The target is a bacterial DUF4258 domain-containing protein: MARRDFEYLSELYDIETIAQGTGVRARHILNRQFGKKYKWFKKKGKALIQYSDGRIVEAEIHWFEARGIGRVDEKSIKELN

The starting binder is an antibody Fv: VH: EVQLVQSGAEVKKPGESLKISCKGSGYTVTDVYMGWVRQMPGKGLEWMGIIYLGDSDTRYSPSFQGQVTISADKSITTAYLQWSSLKASDTAMYYCARESFITRVRLGYWGQGTLVTVSS VL: DIVMTQTPLSSPVTLGQPASISCRSSQSLLDIDGDNRLSWLQQRPGQPPRLLIYKGSKRVSGVPDRFSGSGAGTDFTLKISRVEAEDVGVYYCMQDYGASITFGGGTKVEIK

Co-folded model of the target and the binder:
């Protein structure tokens, strides 16, 4: 279950690109928000996070980013034990 | 912890070239943005540009496009700022900054600064 | 580029009294995540800038709770509830919503 209600407690690590360019399905929405002419990447990484309910977990985080804009739409996708 | 250590102060003459550096430590990740900021004596902060270490994709402020070169060597987590021909008006403090993943701020961690003095 | 307008230019404050710094952007800084891409930096005399507040209102770990950020969209405020001697310096707002990063002009906080 994707969650957005978290804060980072650590820096991201094990960062990987999952999709880029035309492989980023959400790019149409992102282009509407930020304008055209950005190359979008979908990435994942791991971090220690705290949810709004106070739980602290290590999680896999997914997000989109573009050079010049930075990271947007960060979600916790799965918890790592 | 994340630390940015910049190269030492420089005293130069107009027309000389210069390359200053910013080495990151306390991390090994190369999927990170690093930027450069100018502060002229007694003035505020001016963003010069930003580079993604992973592929060296570089973006410049319109005011600095064509005026400086930003580059990186990801194998040593180092970003560079370079002039081909210095002017007296380039006299300033130059800061590097690295993206903070915790805060999502692109200029989240700051180096100590490099003072560049250009005078006849 | 997004223009950042910061007031006042100078804020002389009696030790232990509050200070308030305003920052206005030429367009909304609210991103698709619902976060305001507005940060506050502190630059003490002779030191590099450091990040105090991010996302408009969140304190960086280790920043004293006398610093608070508020506002949304285009209007933001940094408050220092009780100014201490170590708070002397210049404070900048900074946006990183757009492709270009821009700063406010700075506010010098001094002890009277």
């Amino acid at each position: 279950m994707a969650r957005r209600d978290f804060e980072y407690l650590s820096e991201l690590y094990d960062i990987e690109t999952i999709a880029q360019g035309t492989g980023v399905r959400a790019r149409h929405i992102l282009n509407r928000q930020f304008g055209k002419k950005y190359k979008w990447f979908k990435k994942k990484g791991k971090a220690l996070i705290q949810y709004s309910d106070g739980r602290i977990v290590e999680a896999e985080i997914h997000w989109f980013e573009a050079r010049g804009i930075g990271r947007v739409d960060e979600k916790s996708i799965k918890e790592l034990n | 912890e994340v630390q940015l250590v910049q190269s030492g102060a420089e005293v130069k003459k107009p027309g000389e070239s210069l390359k200053i550096s910013c080495k990151g430590s306390g991390y090994t990740v190369t999927d990170v943005y690093m930027g450069w900021v100018r502060q002229m004596p007694g003035k505020g902060l001016e963003w010069m540009g930003i580079i993604y270490l992973g592929d060296s994709d570089t973006r410049y402020s319109p005011s600095f496009q064509g005026q400086v070169t930003i580059s990186a060597d990801k194998s040593i987590t180092t970003a560079y700022l370079q002039w081909s021909s210095l002017k007296a008006s380039d006299t300033a403090m130059y800061y590097c900054a690295r993206e903070s993943f915790i805060t999502r701020v692109r200029l989240g961690y700051w180096g100590q600064g490099t003072l560049v003095t250009v005078s006849s | 580029d997004i223009v950042m307008t910061q007031t006042p230019l100078s804020s002389p404050v009696t030790l232990g009294q509050p200070a308030s710094i305003s920052c206005r952007s030429s367009q909304s800084l609210l991103d698709i995540d619902g976060d305001n891409r507005l940060s506050w930096l502190q630059q003490r005399p002779g030191q590099p800038p450091r990040l105090l507040i991010y996302k408009g209102s969140k304190r960086v770990s280790g920043v004293p709770d006398r610093f608070s950020g508020s506002g949304a969209g285009t209007d933001f405020t940094l408050k220092i509830s009780r100014v201490e001697a170590e708070d002397v310096g210049v404070y900048y707002c900074m946006q990183d919503y757009g492709a270009s990063i821009t700063f406010g002009g700075g506010t010098k906080v001094e002890i009277k």

The site includes target residues E7 to I15, a helical patch at Q33 and F34, nearby Y38 and K43, and the strands and loops from E65 to E74. Binder residues are marked heavy or light, and unmarked ones are the target's. Numbering is sequential along each chain.

All structures and binding outcomes here are computed, and none has been measured. Each candidate is compared with the reference, the best design so far, initially the starting Fv.

Do light D31->S and light Y97->F together leave binding better or worse than in the reference?

Prediction: Neither; binding looks about equal. Light F97 still rests against F34 but lacks the hydroxyl needed to hydrogen-bond to Q33. Light position 31 only grazes the target before and after. Neither replacement is kept.

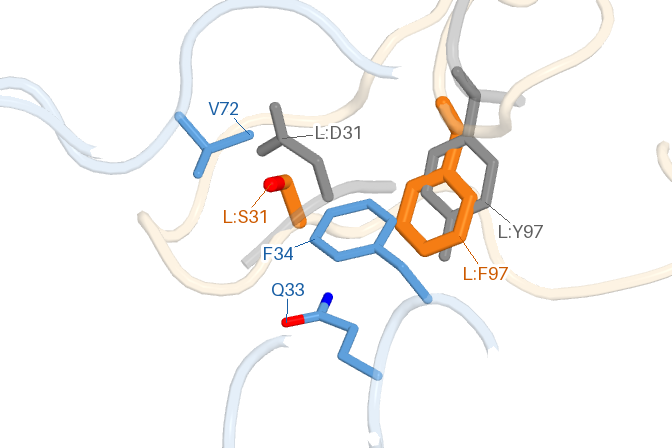
Light Y97->F and light D31->S are shown with old side chains gray, new ones orange, and target Q33, F34 and V72 blue. Only one of the repeated predictions is pictured each time, with dashes for its possible hydrogen bonds; the text counts only contacts that most of the models share.

Before light I32->N goes on an order sheet, does it hurt binding?

Prediction: Yes, binding suffers. Isoleucine nestles against Q33 and V72, whereas asparagine only brushes Q33 and F34, and light Y97 loses its contact with F34. This patch probably prefers a nonpolar partner, and isoleucine stays.

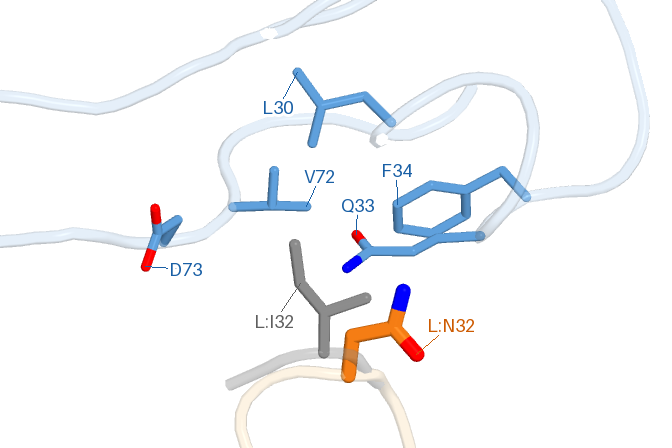
Light I32->N is shown with target Q33, F34 and V72.

True or false: light R37->W would boost affinity for the target.

Prediction: False; affinity falls sharply. The arginine only skims I69 and R71, so its contacts do not explain so large a loss. The tryptophan candidate cannot be placed reliably and is dropped; added bulk or lost charge could be responsible.

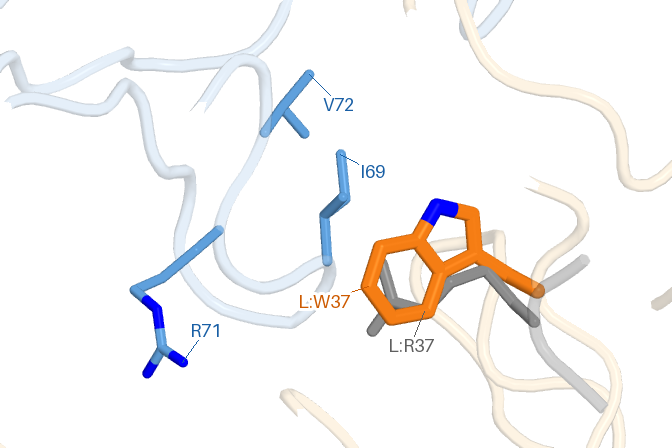
Light R37->W is shown with target I69, R71 and V72.

Is heavy Y52->E deleterious to binding?

Prediction: Yes, deleterious. Tyrosine hydrogen-bonds to K43 and lies against R67. Glutamate might seem suited to these basic neighbours, but the model finds no dependable arrangement for it. The ring may offer a fit that charge cannot replace, and tyrosine is retained.

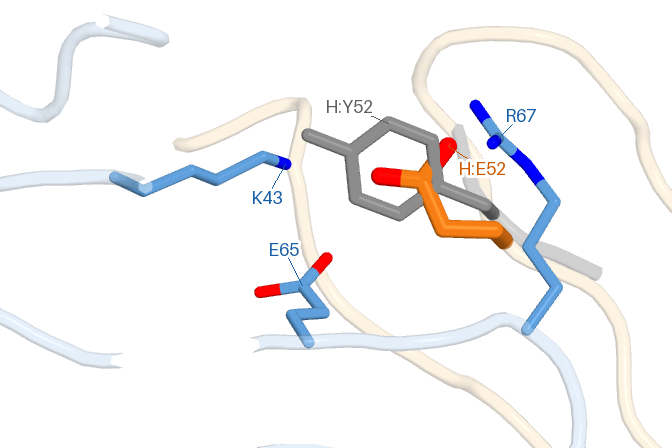
Heavy Y52->E is shown with target K43, E65 and R67.

Is heavy R104->E tolerated without loss of affinity?

Prediction: No, much affinity is lost. Arginine forms a salt bridge with E74 and a hydrogen bond to the R71 backbone. Glutamate would bring a negative charge toward E74, so repulsion is plausible, although the candidate's structure is uncertain. The reference stands.

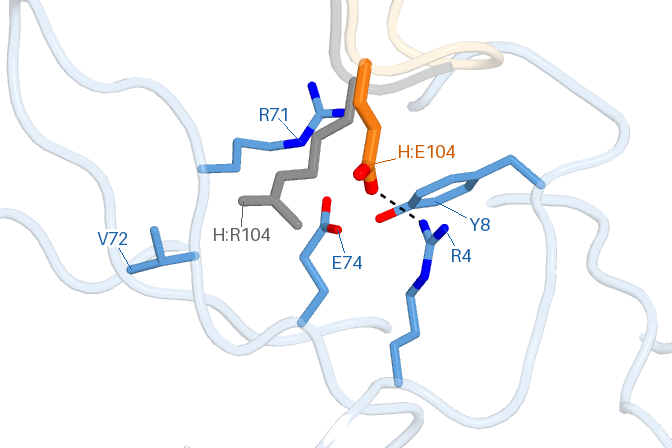
Heavy R104->E is shown with target R71, V72 and E74.

With heavy I102->M, does the Fv hold the target better or worse than the reference does?

Prediction: Neither; binding looks about equal. Methionine preserves the packing along Y8, S10 and E11 and the backbone hydrogen bond to E11, and also reaches L9. Heavy S100 gains a hydrogen bond to E11, but heavy R106 lets go of G68 and I69. These changes may cancel, and isoleucine stays.

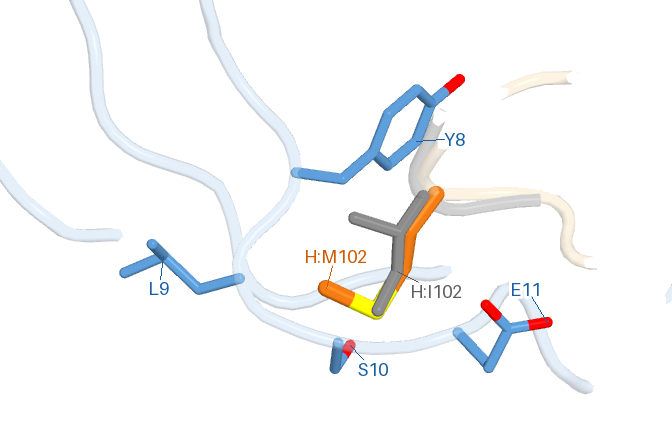
Heavy I102->M is shown with target Y8, L9, S10 and E11.

Would ordering the binder with heavy D57->Y and heavy E99->N cost any binding?

Prediction: No, the pair is essentially neutral. Tyrosine leans on R67 as aspartate does, while asparagine gives up glutamate's salt bridge with R71. Either that bridge is dispensable or the tyrosine compensates; this pair cannot tell us which. Neither is carried forward.

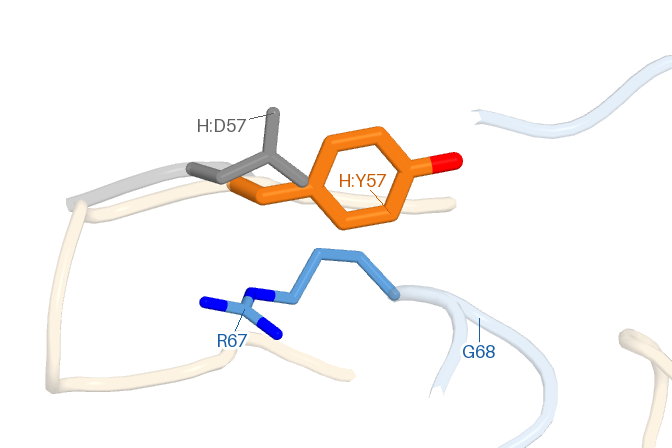
Heavy D57->Y is shown with target R67 and G68.

True or false: heavy F101->L would raise affinity.

Prediction: False; affinity stays level. Phenylalanine touches E11, L12, I15 and R71, and its backbone hydrogen-bonds to E11 and R71. The smaller leucine holds only the E11 contacts, suggesting that the large ring is not essential. The reference is unchanged.

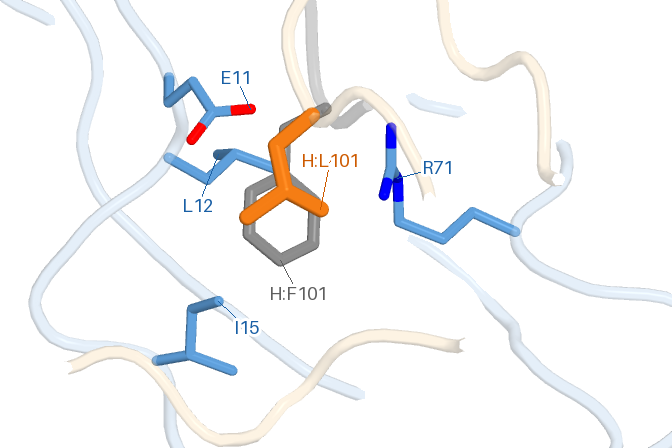
Heavy F101->L is shown with target E11, L12, I15 and R71.

Are heavy F101->H and light A99->T together deleterious to binding?

Prediction: No; they are advantageous. Histidine gives up packing against I15 and R71, but keeps the backbone hydrogen bonds and adds bonds to E11 and the L12 backbone, as its polar ring allows. Threonine retains alanine's contact with Y38 and also reaches G68. Elsewhere, heavy D31 gains a salt bridge with K43. Neither replacement can be credited alone, and both enter the new reference.

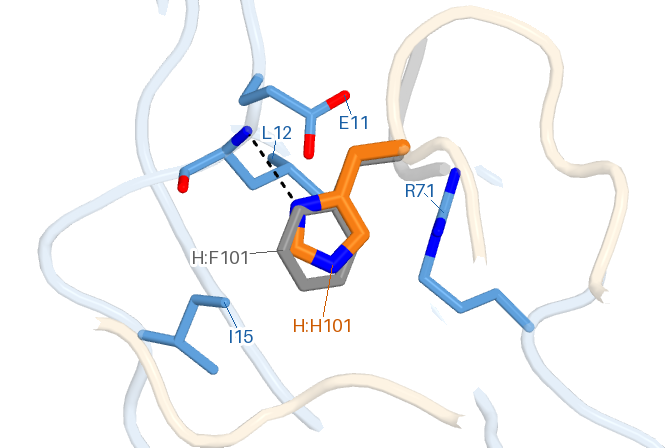
Heavy F101->H is shown with target E11, L12, I15 and R71.

Is heavy D31->I tolerated without loss of affinity?

Prediction: No, affinity is lost. Aspartate sits against I15 and pairs with K43, whereas isoleucine makes no lasting contact, even with nonpolar I15. The bridge from heavy E99 to R71 also disappears. Pairing with K43 seems more useful here than added hydrophobicity, and aspartate stays.

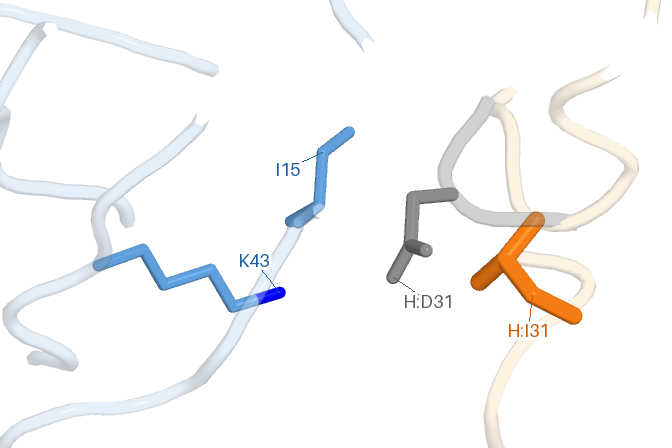
Heavy D31->I is shown with target I15 and K43.

Does heavy D55->Q leave binding better or worse than in the reference?

Prediction: Far worse. Aspartate's salt bridge with R67 vanishes, and glutamine merely grazes F41. Heavy Y52 and heavy R59 also lose R67, and heavy D31 loses its bridge to K43. The negative charge likely anchors this whole neighbourhood. The candidate is discarded.

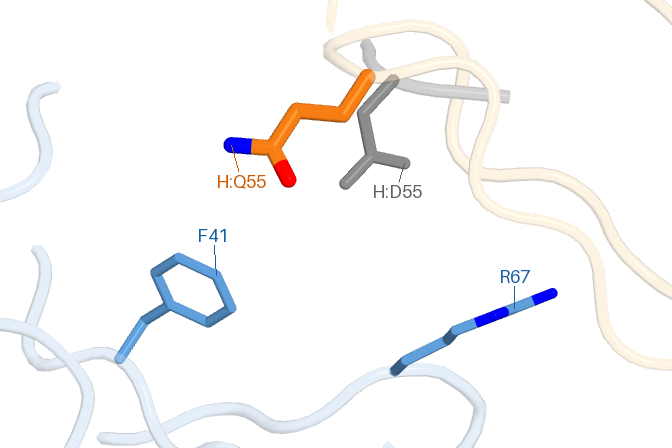
Heavy D55->Q is shown with target F41 and R67.

Before heavy R104->N goes on an order sheet, does it hurt binding?

Prediction: No, it helps greatly. In the reference, arginine lies against R71 and bridges to E74. Asparagine forfeits the bridge but stays against R71 and hydrogen-bonds to its backbone. Heavy Y33 gains contact with G68 and heavy Y109 with E11, although heavy E99 loses its bridge to R71.

A short, neutral side chain may let the loop settle better. This also suggests that glutamate's predicted penalty here comes from its negative charge more than from the missing bridge. This candidate becomes the reference.

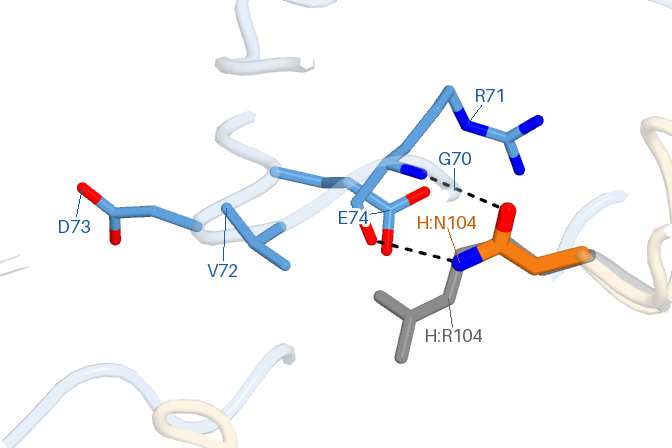
Heavy R104->N is shown with target G70 through E74.

True or false: heavy V29->N would boost affinity.

Prediction: False; affinity stays about level. Valine's packing against Y13 and I15 gives way to a hydrogen bond with the L12 backbone. The trade appears even, and valine remains.

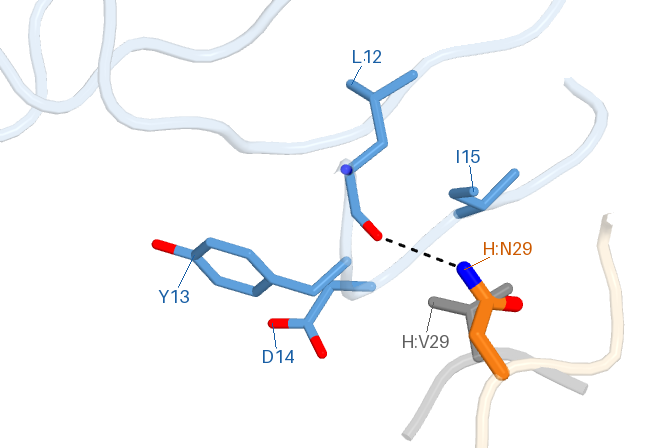
Heavy V29->N is shown with target L12, Y13 and I15.

Is heavy Y33->N deleterious to binding?

Prediction: No, it is neutral. Tyrosine hydrogen-bonds to the backbones of A66 and G68 and rests on R67 and G68. Asparagine scarcely reaches G68, though heavy R106 now packs there and may compensate. The reference keeps tyrosine.

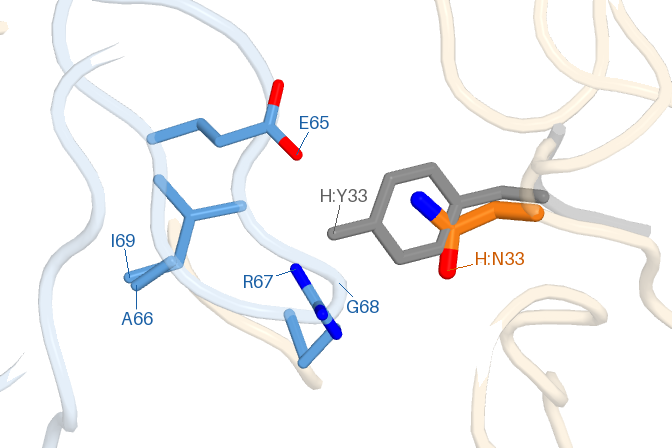
Heavy Y33->N is shown with target A66, R67 and G68.

Is light R37->D tolerated without loss of affinity?

Prediction: No, affinity drops steeply. In the current reference, arginine donates a hydrogen bond to the R71 backbone. Aspartate is shorter, oppositely charged and unable to donate that bond, and it finds no stable contact. Although heavy E99 regains its bridge to R71, the candidate is rejected.

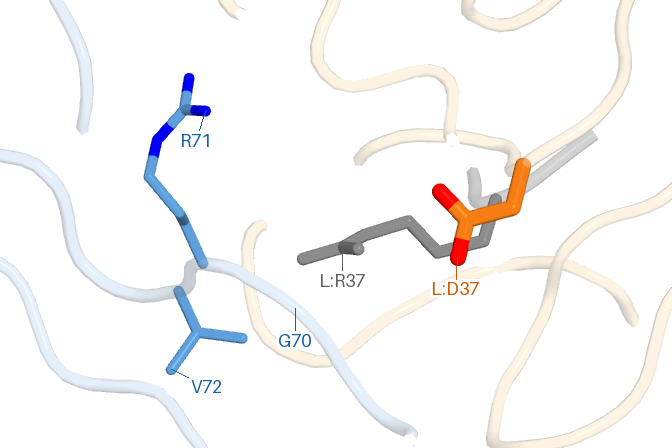
Light R37->D is shown with target G70, R71 and V72.

Does light R37->F leave the Fv with a stronger or weaker grip on the target than the reference has?

Prediction: Far weaker. Phenylalanine only brushes R71 and cannot supply arginine's hydrogen bond to its backbone, while heavy-chain packing against R67, L9 and E11 thins out. With tryptophan, aspartate and phenylalanine all faring badly, arginine's reach, charge or hydrogen-bond donors probably matter here. It stays.

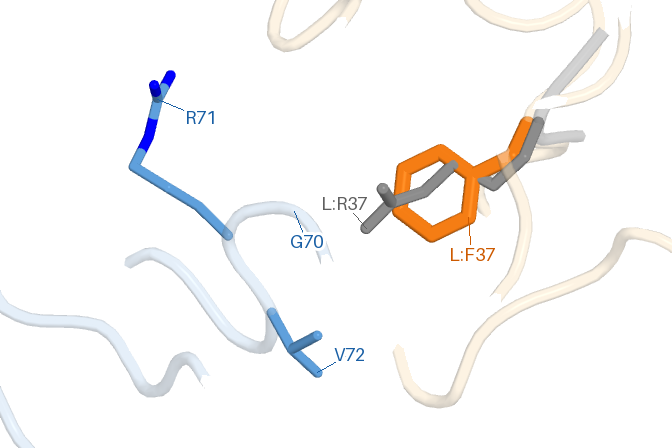
Light R37->F is shown with target G70, R71 and V72.

Would ordering the binder with heavy Y33->H cost any binding?

Prediction: No, it actually helps. Histidine keeps the packing against R67 and G68 and the hydrogen bond to the G68 backbone, but loses the bond to A66. These contacts alone do not explain the gain. Perhaps a compact ring fits more easily than tyrosine while holding contacts that asparagine cannot. This candidate becomes the reference.

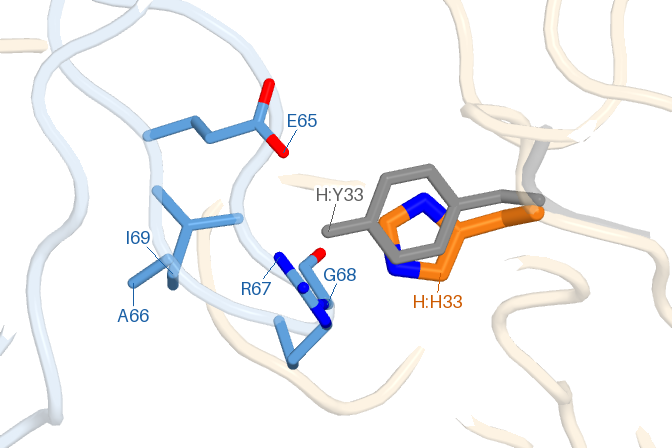
Heavy Y33->H is shown with target A66, R67 and G68.

The best design overall carries heavy Y33->H, heavy F101->H, heavy R104->N and light A99->T, and is predicted to bind far better than the start, with a confidently modelled interface. Its sequence is: VH: EVQLVQSGAEVKKPGESLKISCKGSGYTVTDVHMGWVRQMPGKGLEWMGIIYLGDSDTRYSPSFQGQVTISADKSITTAYLQWSSLKASDTAMYYCARESHITNVRLGYWGQGTLVTVSS VL: DIVMTQTPLSSPVTLGQPASISCRSSQSLLDIDGDNRLSWLQQRPGQPPRLLIYKGSKRVSGVPDRFSGSGAGTDFTLKISRVEAEDVGVYYCMQDYGTSITFGGGTKVEIK

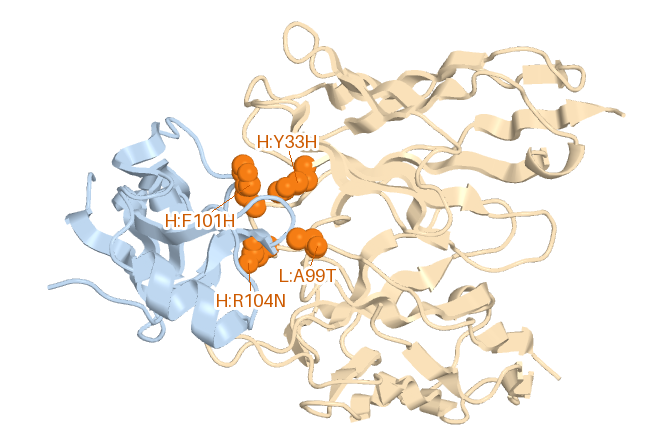
The whole final complex is shown with the target pale blue, the binder pale orange, and side chains that differ from the start as orange spheres.

For this target, the predictions favor acids facing its basic patch, with heavy D55 at R67 and heavy D31 at K43, and aromatic heavy Y52 touching both. Along the backbone from G68 to R71, they favor hydrogen-bond donors: arginine at light 37, a short neutral amide at heavy 104 and a compact polar ring at heavy 33. Nonpolar light I32 suits the surface around Q33, F34 and V72. Histidine at heavy 101, beside E11 and L12, and threonine at light 99, beside Y38 and G68, are favored as a pair. Heavy 102 covers Y8 to E11 about equally well with isoleucine or methionine.

The predictions argue against removing the acids at heavy 31 and heavy 55, placing glutamate at heavy 52 or heavy 104, putting polar asparagine at light 32, or exchanging light R37 for an aromatic or acidic residue. They also treat salt bridges unequally: those to R67 and K43 appear worth protecting, while those to E74 and R71 can be given up.